# Side-chain changes in a minibinder against a GNAT acetyltransferase

The starting design was a helical minibinder of 72 residues, modelled against an acetyltransferase (GNAT) family protein from Pseudoalteromonadaceae. Every structure and binding outcome described here was predicted by computation, and none was measured in an assay.

Target sequence: MTLTTARLTLRLLNADDWPLFYTLHNDAEVIAKCFDKPSEAQLRAKFNERLKPWQPNSNSPLCLVIVETSTGKEVGVTGFTSSTVPDSQEVGYLLLPNFHGRGYATESLQAVLDYAKSEHAVREFKAVVTEGNIGSEKVLEKCGFQLVDRQLDAYAIGGVLYTDHHFHLSCTDHRA

Starting binder sequence: LEELIRFIERNRDKRELARALREFLAEDPNVEEIDRLYFYLSEARDRARREGDPVAVEVYKFLQRRLLQGVI

Predicted complex (target, then binder):
Amino acid sequence: MTLTTARLTLRLLNADDWPLFYTLHNDAEVIAKCFDKPSEAQLRAKFNERLKPWQPNSNSPLCLVIVETSTGKEVGVTGFTSSTVPDSQEVGYLLLPNFHGRGYATESLQAVLDYAKSEHAVREFKAVVTEGNIGSEKVLEKCGFQLVDRQLDAYAIGGVLYTDHHFHLSCTDHRA
Amino acid sequence: LEELIRFIERNRDKRELARALREFLAEDPNVEEIDRLYFYLSEARDRARREGDPVAVEVYKFLQRRLLQGVI
């Protein structure tokens, strides 16, 4: 499975991507407003789960590596997993700092949304962003997400509780 | 691990479950223990879905996201 955009190629995560996956989850700039640095055991379990074959009706996460098509350089990861609500998916992304500010998060997320809508009839999308993560909120807003809820003291990063912002995108279909 | 699973089986309060999960993770479990818990949560979620219990489905998905820290 491969998705393409004007500048990007999105491909399935594979076993050789461990160095990329590790770097994304251990780079302080990447994760500053997302989560604490995971233990290696947590990250290995997360990586292994995302290497499993994914199918359209899977409740397992789909993890795609974002590649800059012109250079072959790996930009980051994006994808989705099943939400608590049937027919909805929760999206996420992490990009290496060198690729911030180029519109790549927006471009790749839009491709993921289009794929989920066209191939799996997904009509509802959710995202959770830590309050203060302005870059991620702008990406979601550019893709049509709206802030619908705030959960106070929802998650600890560095021992400090943060408010989580819940974003939602509802798509009626291509005709609406 | 077994103590955490028994607690999860008896409790639907997300705040109490998040605390219990945090305590489990603070003990630095290995990959096998984390994989076993994730597998348990997956089976429990699928059972809850078949039984038409969306509240339980939400609880198990909530724990899975916290165990592996997010979506991606």
């Amino acid at each position: 499975m491969t998705l393409t955009t004007a500048r990007l190629t999105l491909r399935l995560l594979n076993a050789d991507d461990w160095p990329l996956f590790y770097t994304l989850h251990n780079d302080a700039e990447v994760i500053a407003k997302c989560f604490d640095k995971p233990s290696e055991a947590q990250l290995r379990a997360k990586f292994n789960e995302r290497l499993k074959p994914w199918q359209p009706n899977s409740n397992s996460p789909l993890c795609l590596v974002i590649v800059e098509t012109s250079t072959g350089k790996e930009v980051g990861v994006t994808g989705f997993t099943s939400s608590t609500v049937p027919d909805s998916q929760e999206v996420g992304y992490l990009l290496l700092p060198n690729f911030h500010g180029r519109g790549y998060a927006t471009e790749s997320l839009q491709a993921v949304l289009d794929y989920a809508k066209s191939e799996h009839a997904v009509r509802e999308f959710k995202a959770v962003v830590t309050e203060g993560n302005i870059g991620s909120e702008k990406v979601l807003e550019k893709c049509g997400f709206q802030l619908v809820d705030r959960q106070l003291d929802a998650y600890a990063i560095g021992g400090v509780l943060y408010t989580d912002h819940h974003f939602h995108l509802s798509c009626t279909d291509h005709r609406a | 691990l077994e103590e955490l699973i028994r607690f999860i089986e008896r409790n639907r309060d997300k705040r109490e479950l998040a605390r219990a999960l945090r305590e489990f993770l603070a003990e630095d479990p290995n990959v096998e223990e984390i994989d076993r818990l994730y597998f348990y949560l997956s089976e429990a979620r699928d059972r809850a879905r078949r039984e038409g219990d969306p509240v339980a489905v939400e609880v198990y998905k909530f724990l899975q996201r916290r165990l592996l820290q997010g979506v991606i």

The binder sat mainly on its third and fourth helices. Its L25, V31, I34, Y38 and L68 lay along the target helix spanning A41 to R50. From helix 4, binder K61, R65 and R66 reached target S82, E90 and A154, respectively. The binder's tail placed V71 and I72 against target strands around T78 and G92.

Each variant was compared with the baseline, meaning the best design up to that point.

## R65A

Replacing R65 with alanine in binder helix 4 was expected to leave affinity about the same. The arginine had formed a salt bridge with target E90, whereas alanine made no lasting contact, and binder V31 picked up target A45. The ion pair apparently contributed little net benefit. The starting design remained the baseline.

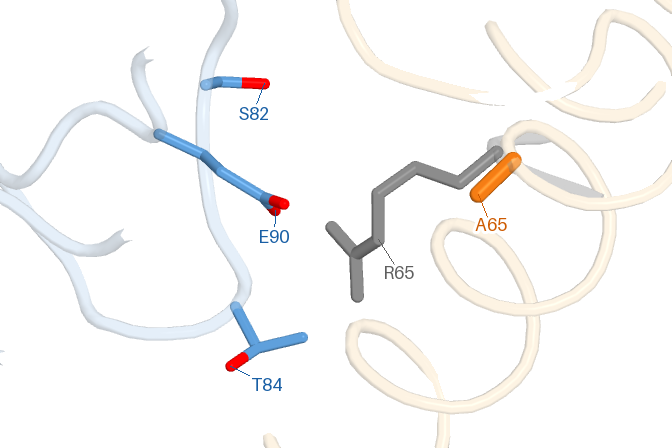
R65A beside target S82, T84 and E90, with the old side chain in gray, the new one in orange and target residues in blue. In every panel, a dashed line is a polar contact in that particular model; the text goes by what most predictions agree on, which may be fewer bonds.

## R66N

At the next position, R66N was expected to reduce affinity and was not kept. Arginine had hydrogen-bonded to the backbone of target A154 and rested against Y155. With asparagine, the binder could not be placed reliably, perhaps because the shorter side chain could not span that gap.

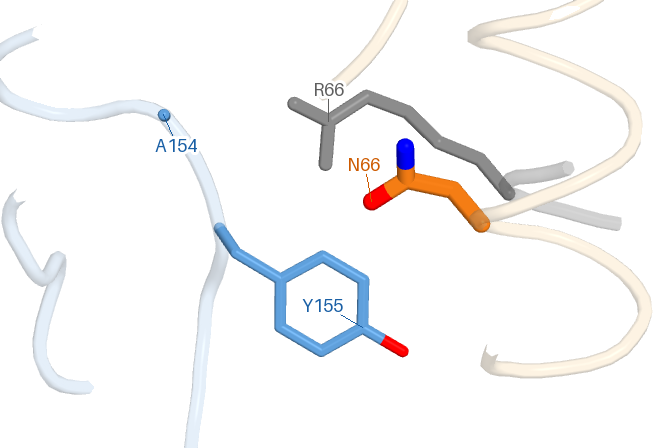
R66N with target A154 and Y155.

## L25Q, R66L and Q69H

Reduced affinity was predicted for the combination of L25Q in helix 2, R66L in helix 4 and Q69H in the tail. In the baseline, binder L25 had touched target Q42, R66 had engaged target A154 and Y155, and Q69 had hydrogen-bonded to target D36 and K46. The variant had no dependable binding geometry and was set aside. Loss of the arginine was a plausible contributor, though the mutations could not be judged separately.

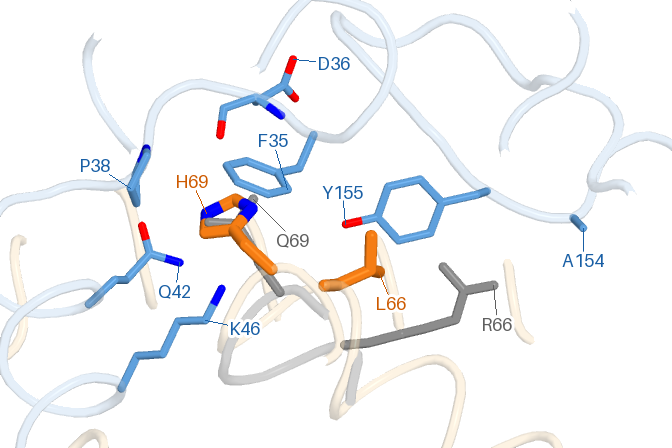
Q69H and R66L with target residues including D36, K46, A154 and Y155.

## V57Y

The helix 4 mutation V57Y was expected to enhance affinity, and it entered the baseline. Valine had only grazed target T84. Tyrosine lay along the target loop at T84, V85 and P86 and hydrogen-bonded to the backbone of S83, while binder R49 gained a salt bridge to target D87. A long ring with a polar tip probably suited a loop offering both packing surface and exposed backbone.

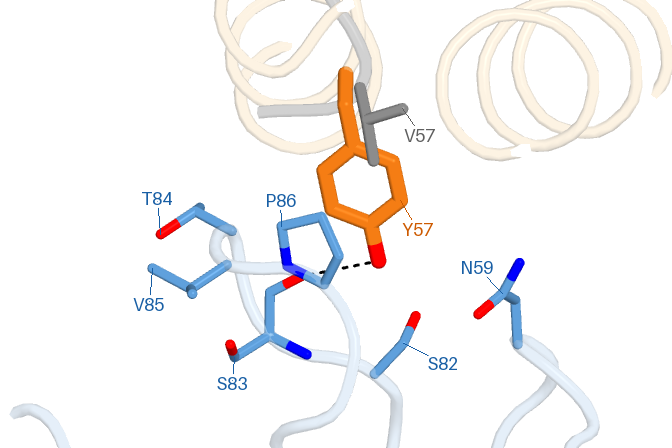
V57Y beside target N59 and the stretch from S82 to P86.

## K61H

Little change in affinity was expected from K61H, one turn further along helix 4. Histidine preserved lysine's hydrogen bond to the backbone of target S82 and its packing against S83 and T84, but not the bond to the S82 side chain. Binder R45 gained a hydrogen bond to that serine, and binder L68 lost its backbone bond to target K46. These exchanges may have roughly cancelled, and the baseline kept lysine.

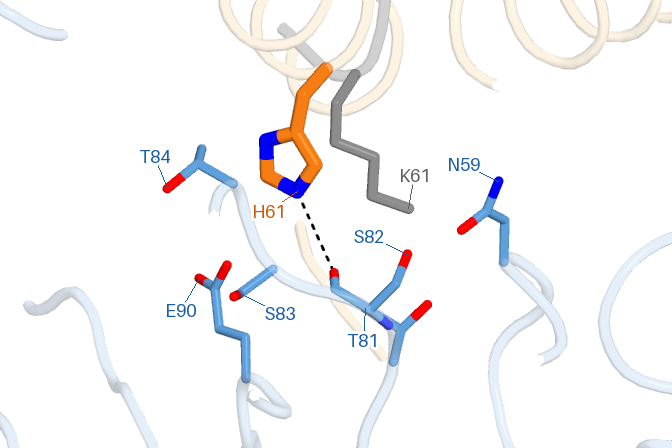
K61H among target residues including S82, S83 and T84.

## D35V

In helix 3, D35V was expected to reduce affinity greatly and was discarded. Aspartate had made only glancing contact with target A45, yet valine left the binder without a credible placement. So slight a contact did not explain the result, although a nonpolar, β-branched residue may have been ill-suited to this helical position.

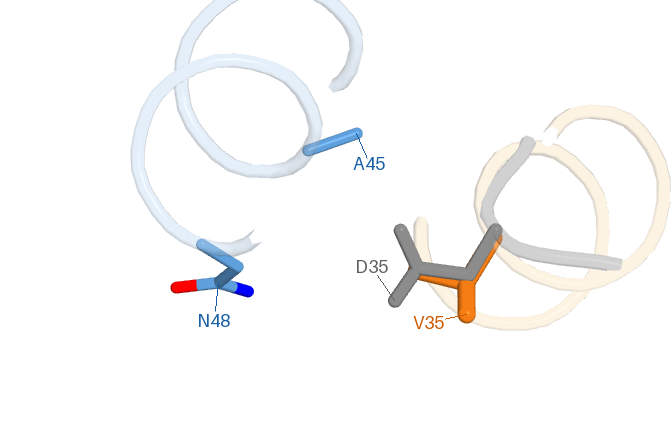
D35V superimposed on the earlier design's pose, near target A45 and N48.

## D35S

Serine at the same position, D35S, was expected to enhance affinity and was carried forward. Like aspartate, it merely brushed target A45, so the contacts offered no explanation. Taken with the valine result, this suggested a preference for a small, uncharged polar residue at the edge of the interface.

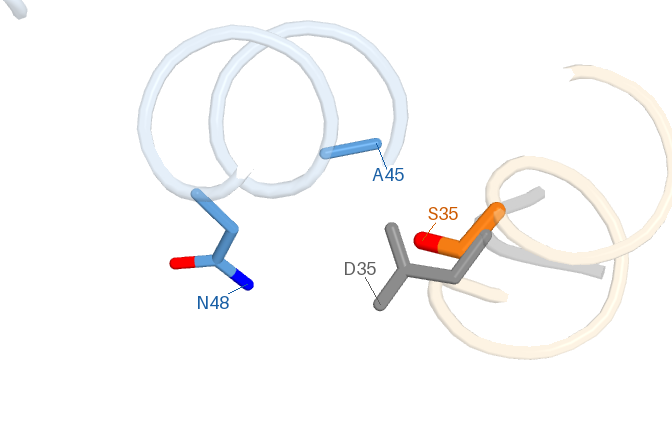
D35S near target A45 and N48.

## R65W, R66Q and Q69F

Combining R65W and R66Q in helix 4 with Q69F in the tail was expected to reduce affinity sharply. Phenylalanine extended glutamine's packing against target P38 to H25, F35, Q42, L43 and K46. However, tryptophan gave up the salt bridge to target E90, and the new glutamine lost the hydrogen bond to target A154.

The binder also shifted, separating its R45, R49 and Y57 from target N59, D87 and P86, respectively. Richer packing at one site apparently could not offset the wider disruption, and the baseline stood.

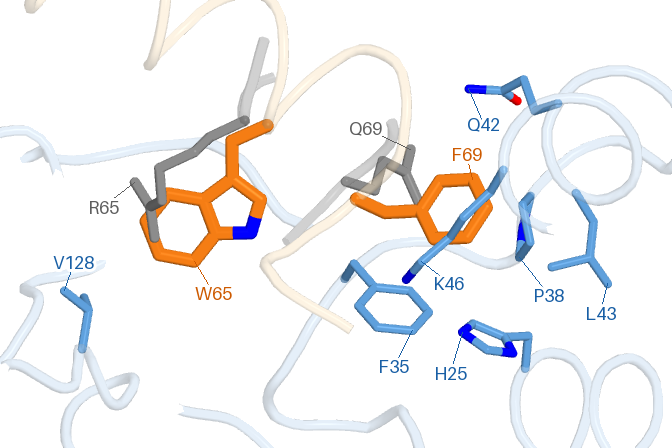
Q69F and R65W with target residues including H25, F35, P38, K46 and V128.

## V31D, L68Y and I72D

A large reduction in affinity was predicted for V31D in helix 3, L68Y in helix 4 and I72D at the C-terminus. Binder V31 and L68 had rested on the target helix around A45, and binder I72 against target V77, T78, G79 and G92. No trustworthy arrangement emerged for the variant, which was dropped. Burying carboxylates at hydrophobic packing sites was a likely cost, but no single mutation could be blamed.

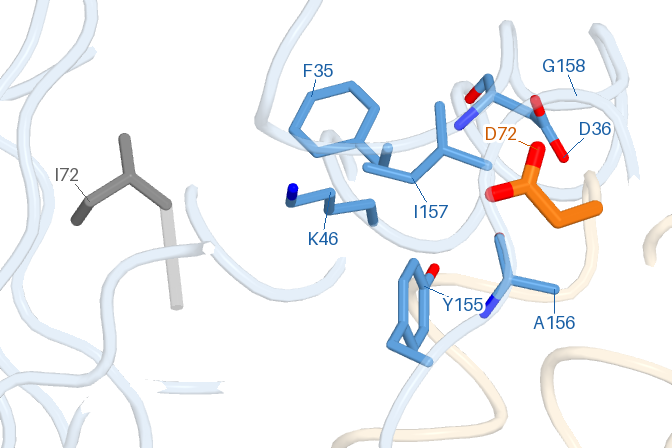
I72D overlaid on the earlier design's pose, with target F35, D36, K46 and Y155 to G158.

## N30D, K61A and L68F

Together, N30D in the loop before helix 3 and K61A and L68F in helix 4 were expected to enhance affinity. All three joined the baseline. Phenylalanine kept leucine's contacts with target A45 and K46 and extended to E49. Alanine still touched target T84 but surrendered lysine's hydrogen bonds to S82, while aspartate, like asparagine, scarcely met target A41.

Elsewhere, binder Y57 gained a hydrogen bond to target N59, and binder V71 traded target V91 for T81. The links from binder R49 to target D87 and from binder Q69 to target K46 disappeared. Broader coverage of the target helix may have helped, but the gain belonged to the set as a whole.

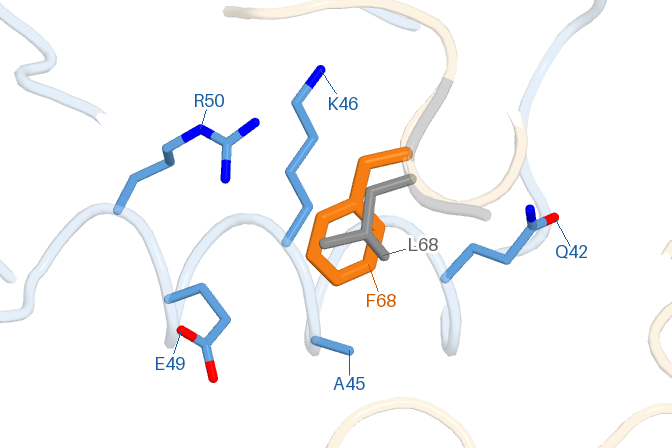
L68F against target Q42, A45, K46, E49 and R50.

## Y57E, Y60F and F68W

The helix 4 mutations Y57E, Y60F and F68W were jointly expected to reduce affinity substantially, and none was retained. Glutamate lost tyrosine's hold on target N59, S83, T84 and P86. Binder position 60 had no persistent contact before or after, and tryptophan added packing against target R50. Release of the target loop probably contributed, though this variant did not isolate it.

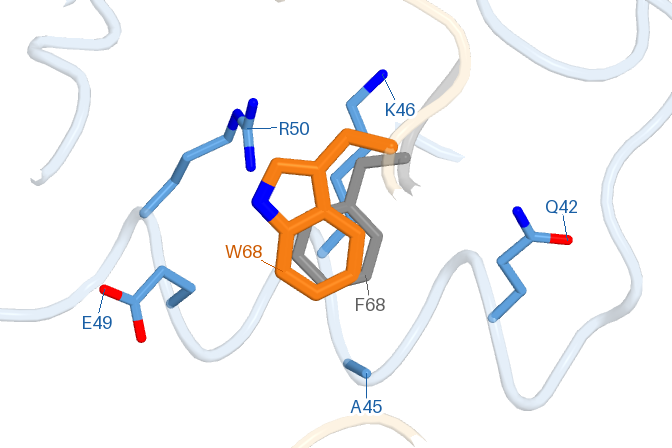
F68W with target Q42, A45, K46, E49 and R50.

## V31L

Lengthening a helix 3 side chain through V31L was expected to reduce affinity. Valine had fitted against target A41, R44 and A45, and leucine lost A41. Binder R49 regained its salt bridge to target D87, and binder V71 added target F80 and V91, without rescuing the variant. The more compact valine seemed to match this patch better and stayed in place.

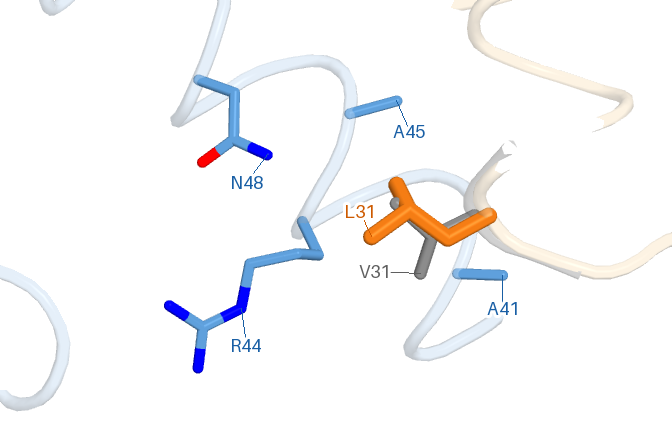
V31L beside target A41, R44, A45 and N48.

## F68W

On its own, F68W was expected to reduce affinity, so the baseline kept phenylalanine. Tryptophan retained contact with target A45, K46 and E49 and added R50, while binder V71 gained target F80, V91 and G92. These added contacts did not account for the decline. One possibility was that the bulkier indole sat less comfortably against the target helix.

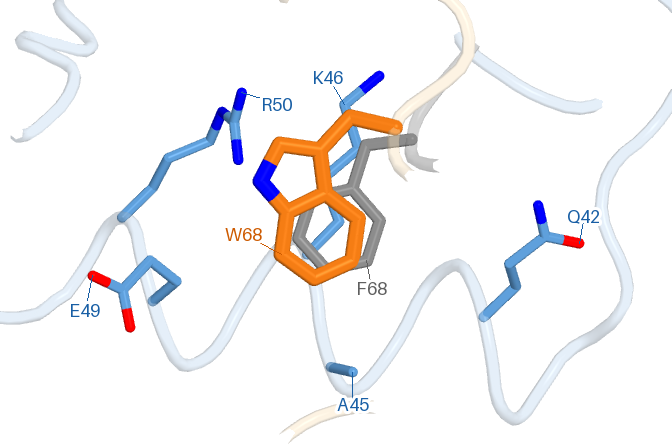
The single mutation F68W beside target Q42, A45, K46, E49 and R50.

## Y57I

The prediction for Y57I was reduced affinity, and tyrosine was retained. Isoleucine touched only target T84, losing P86 and the hydrogen bonds to N59 and the S83 backbone. Binder R45 also left target N59, although binder E58 gained a salt bridge to target K126. As with the original valine, a branched aliphatic side chain appeared to lack the reach and polarity this loop favored.

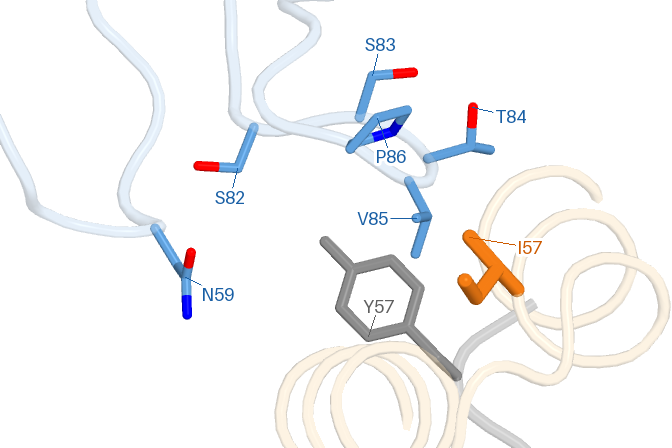
Y57I with target N59 and S82 through P86.

## R45H

Exchanging R45 for histidine in helix 3 was expected to reduce affinity. Arginine had lain against target N59 and hydrogen-bonded to the backbone of S83. Histidine found no stable partner, presumably because it was too short, and a new contact between binder V71 and target V91 did not compensate. The baseline was unchanged.

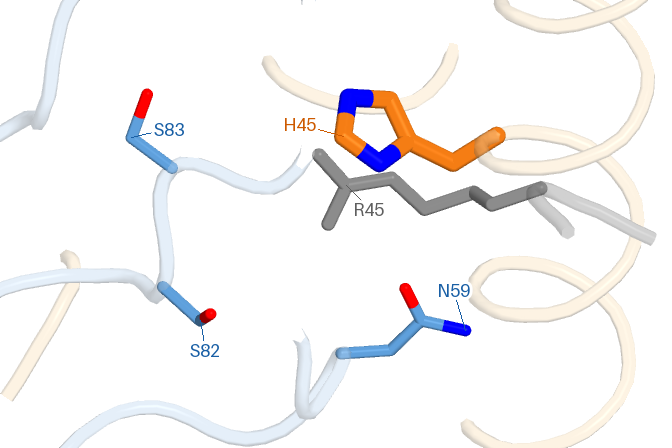
R45H near target N59, S82 and S83.

## D30E

The loop mutation D30E was expected to reduce affinity and was not adopted. Both acidic side chains only skimmed target A41, leaving no clear local explanation. Farther away, binder Y57 lost its hydrogen bond to target N59 while binder V71 gained strand contacts, so the effect may have been indirect.

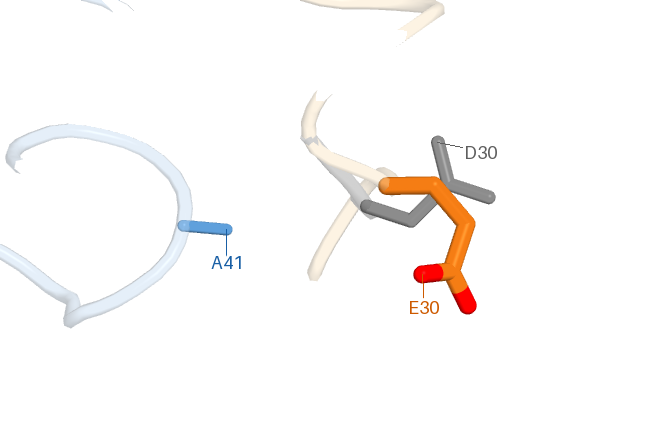
D30E beside target A41.

## The resulting design and the target's preferences

The best design overall carried N30D, D35S, V57Y, K61A and L68F. Together these mutations were expected to enhance affinity greatly over the start, and the interface was modelled with confidence.

Final binder sequence: LEELIRFIERNRDKRELARALREFLAEDPDVEEISRLYFYLSEARDRARREGDPVAYEVYAFLQRRLFQGVI

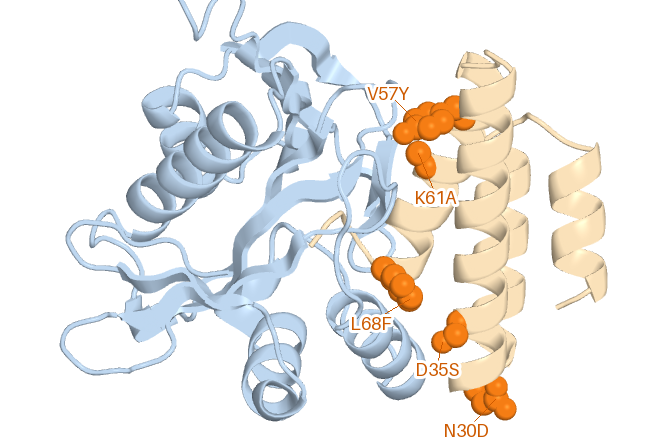
The whole final complex, with the target in pale blue, the binder in pale orange and side chains that differ from the start as orange spheres.

The predictions favored closely fitted nonpolar coverage of the target helix from A41 to E49. Valine was preferred to leucine at binder position 31, and phenylalanine to tryptophan at 68. Binder L25, I34 and Y38 completed that surface, and V71 and I72 covered the target strands, although none of these was varied alone.

At the target's loops and exposed backbone, the predictions favored long side chains able to form hydrogen bonds. These were tyrosine at binder position 57 and arginine at 45, both facing target N59 and S83, and arginine at binder position 66, facing target A154 and Y155. At the rim, serine was preferred at binder position 35 and aspartate over glutamate at 30. Binder positions 61 and 65 were more tolerant.

The changes to avoid, on these predictions, were shorter side chains at binder positions 45, 57 and 66, extra bulk beyond V31 or F68, valine at 35 and, less certainly, negative charge at 31 or 72.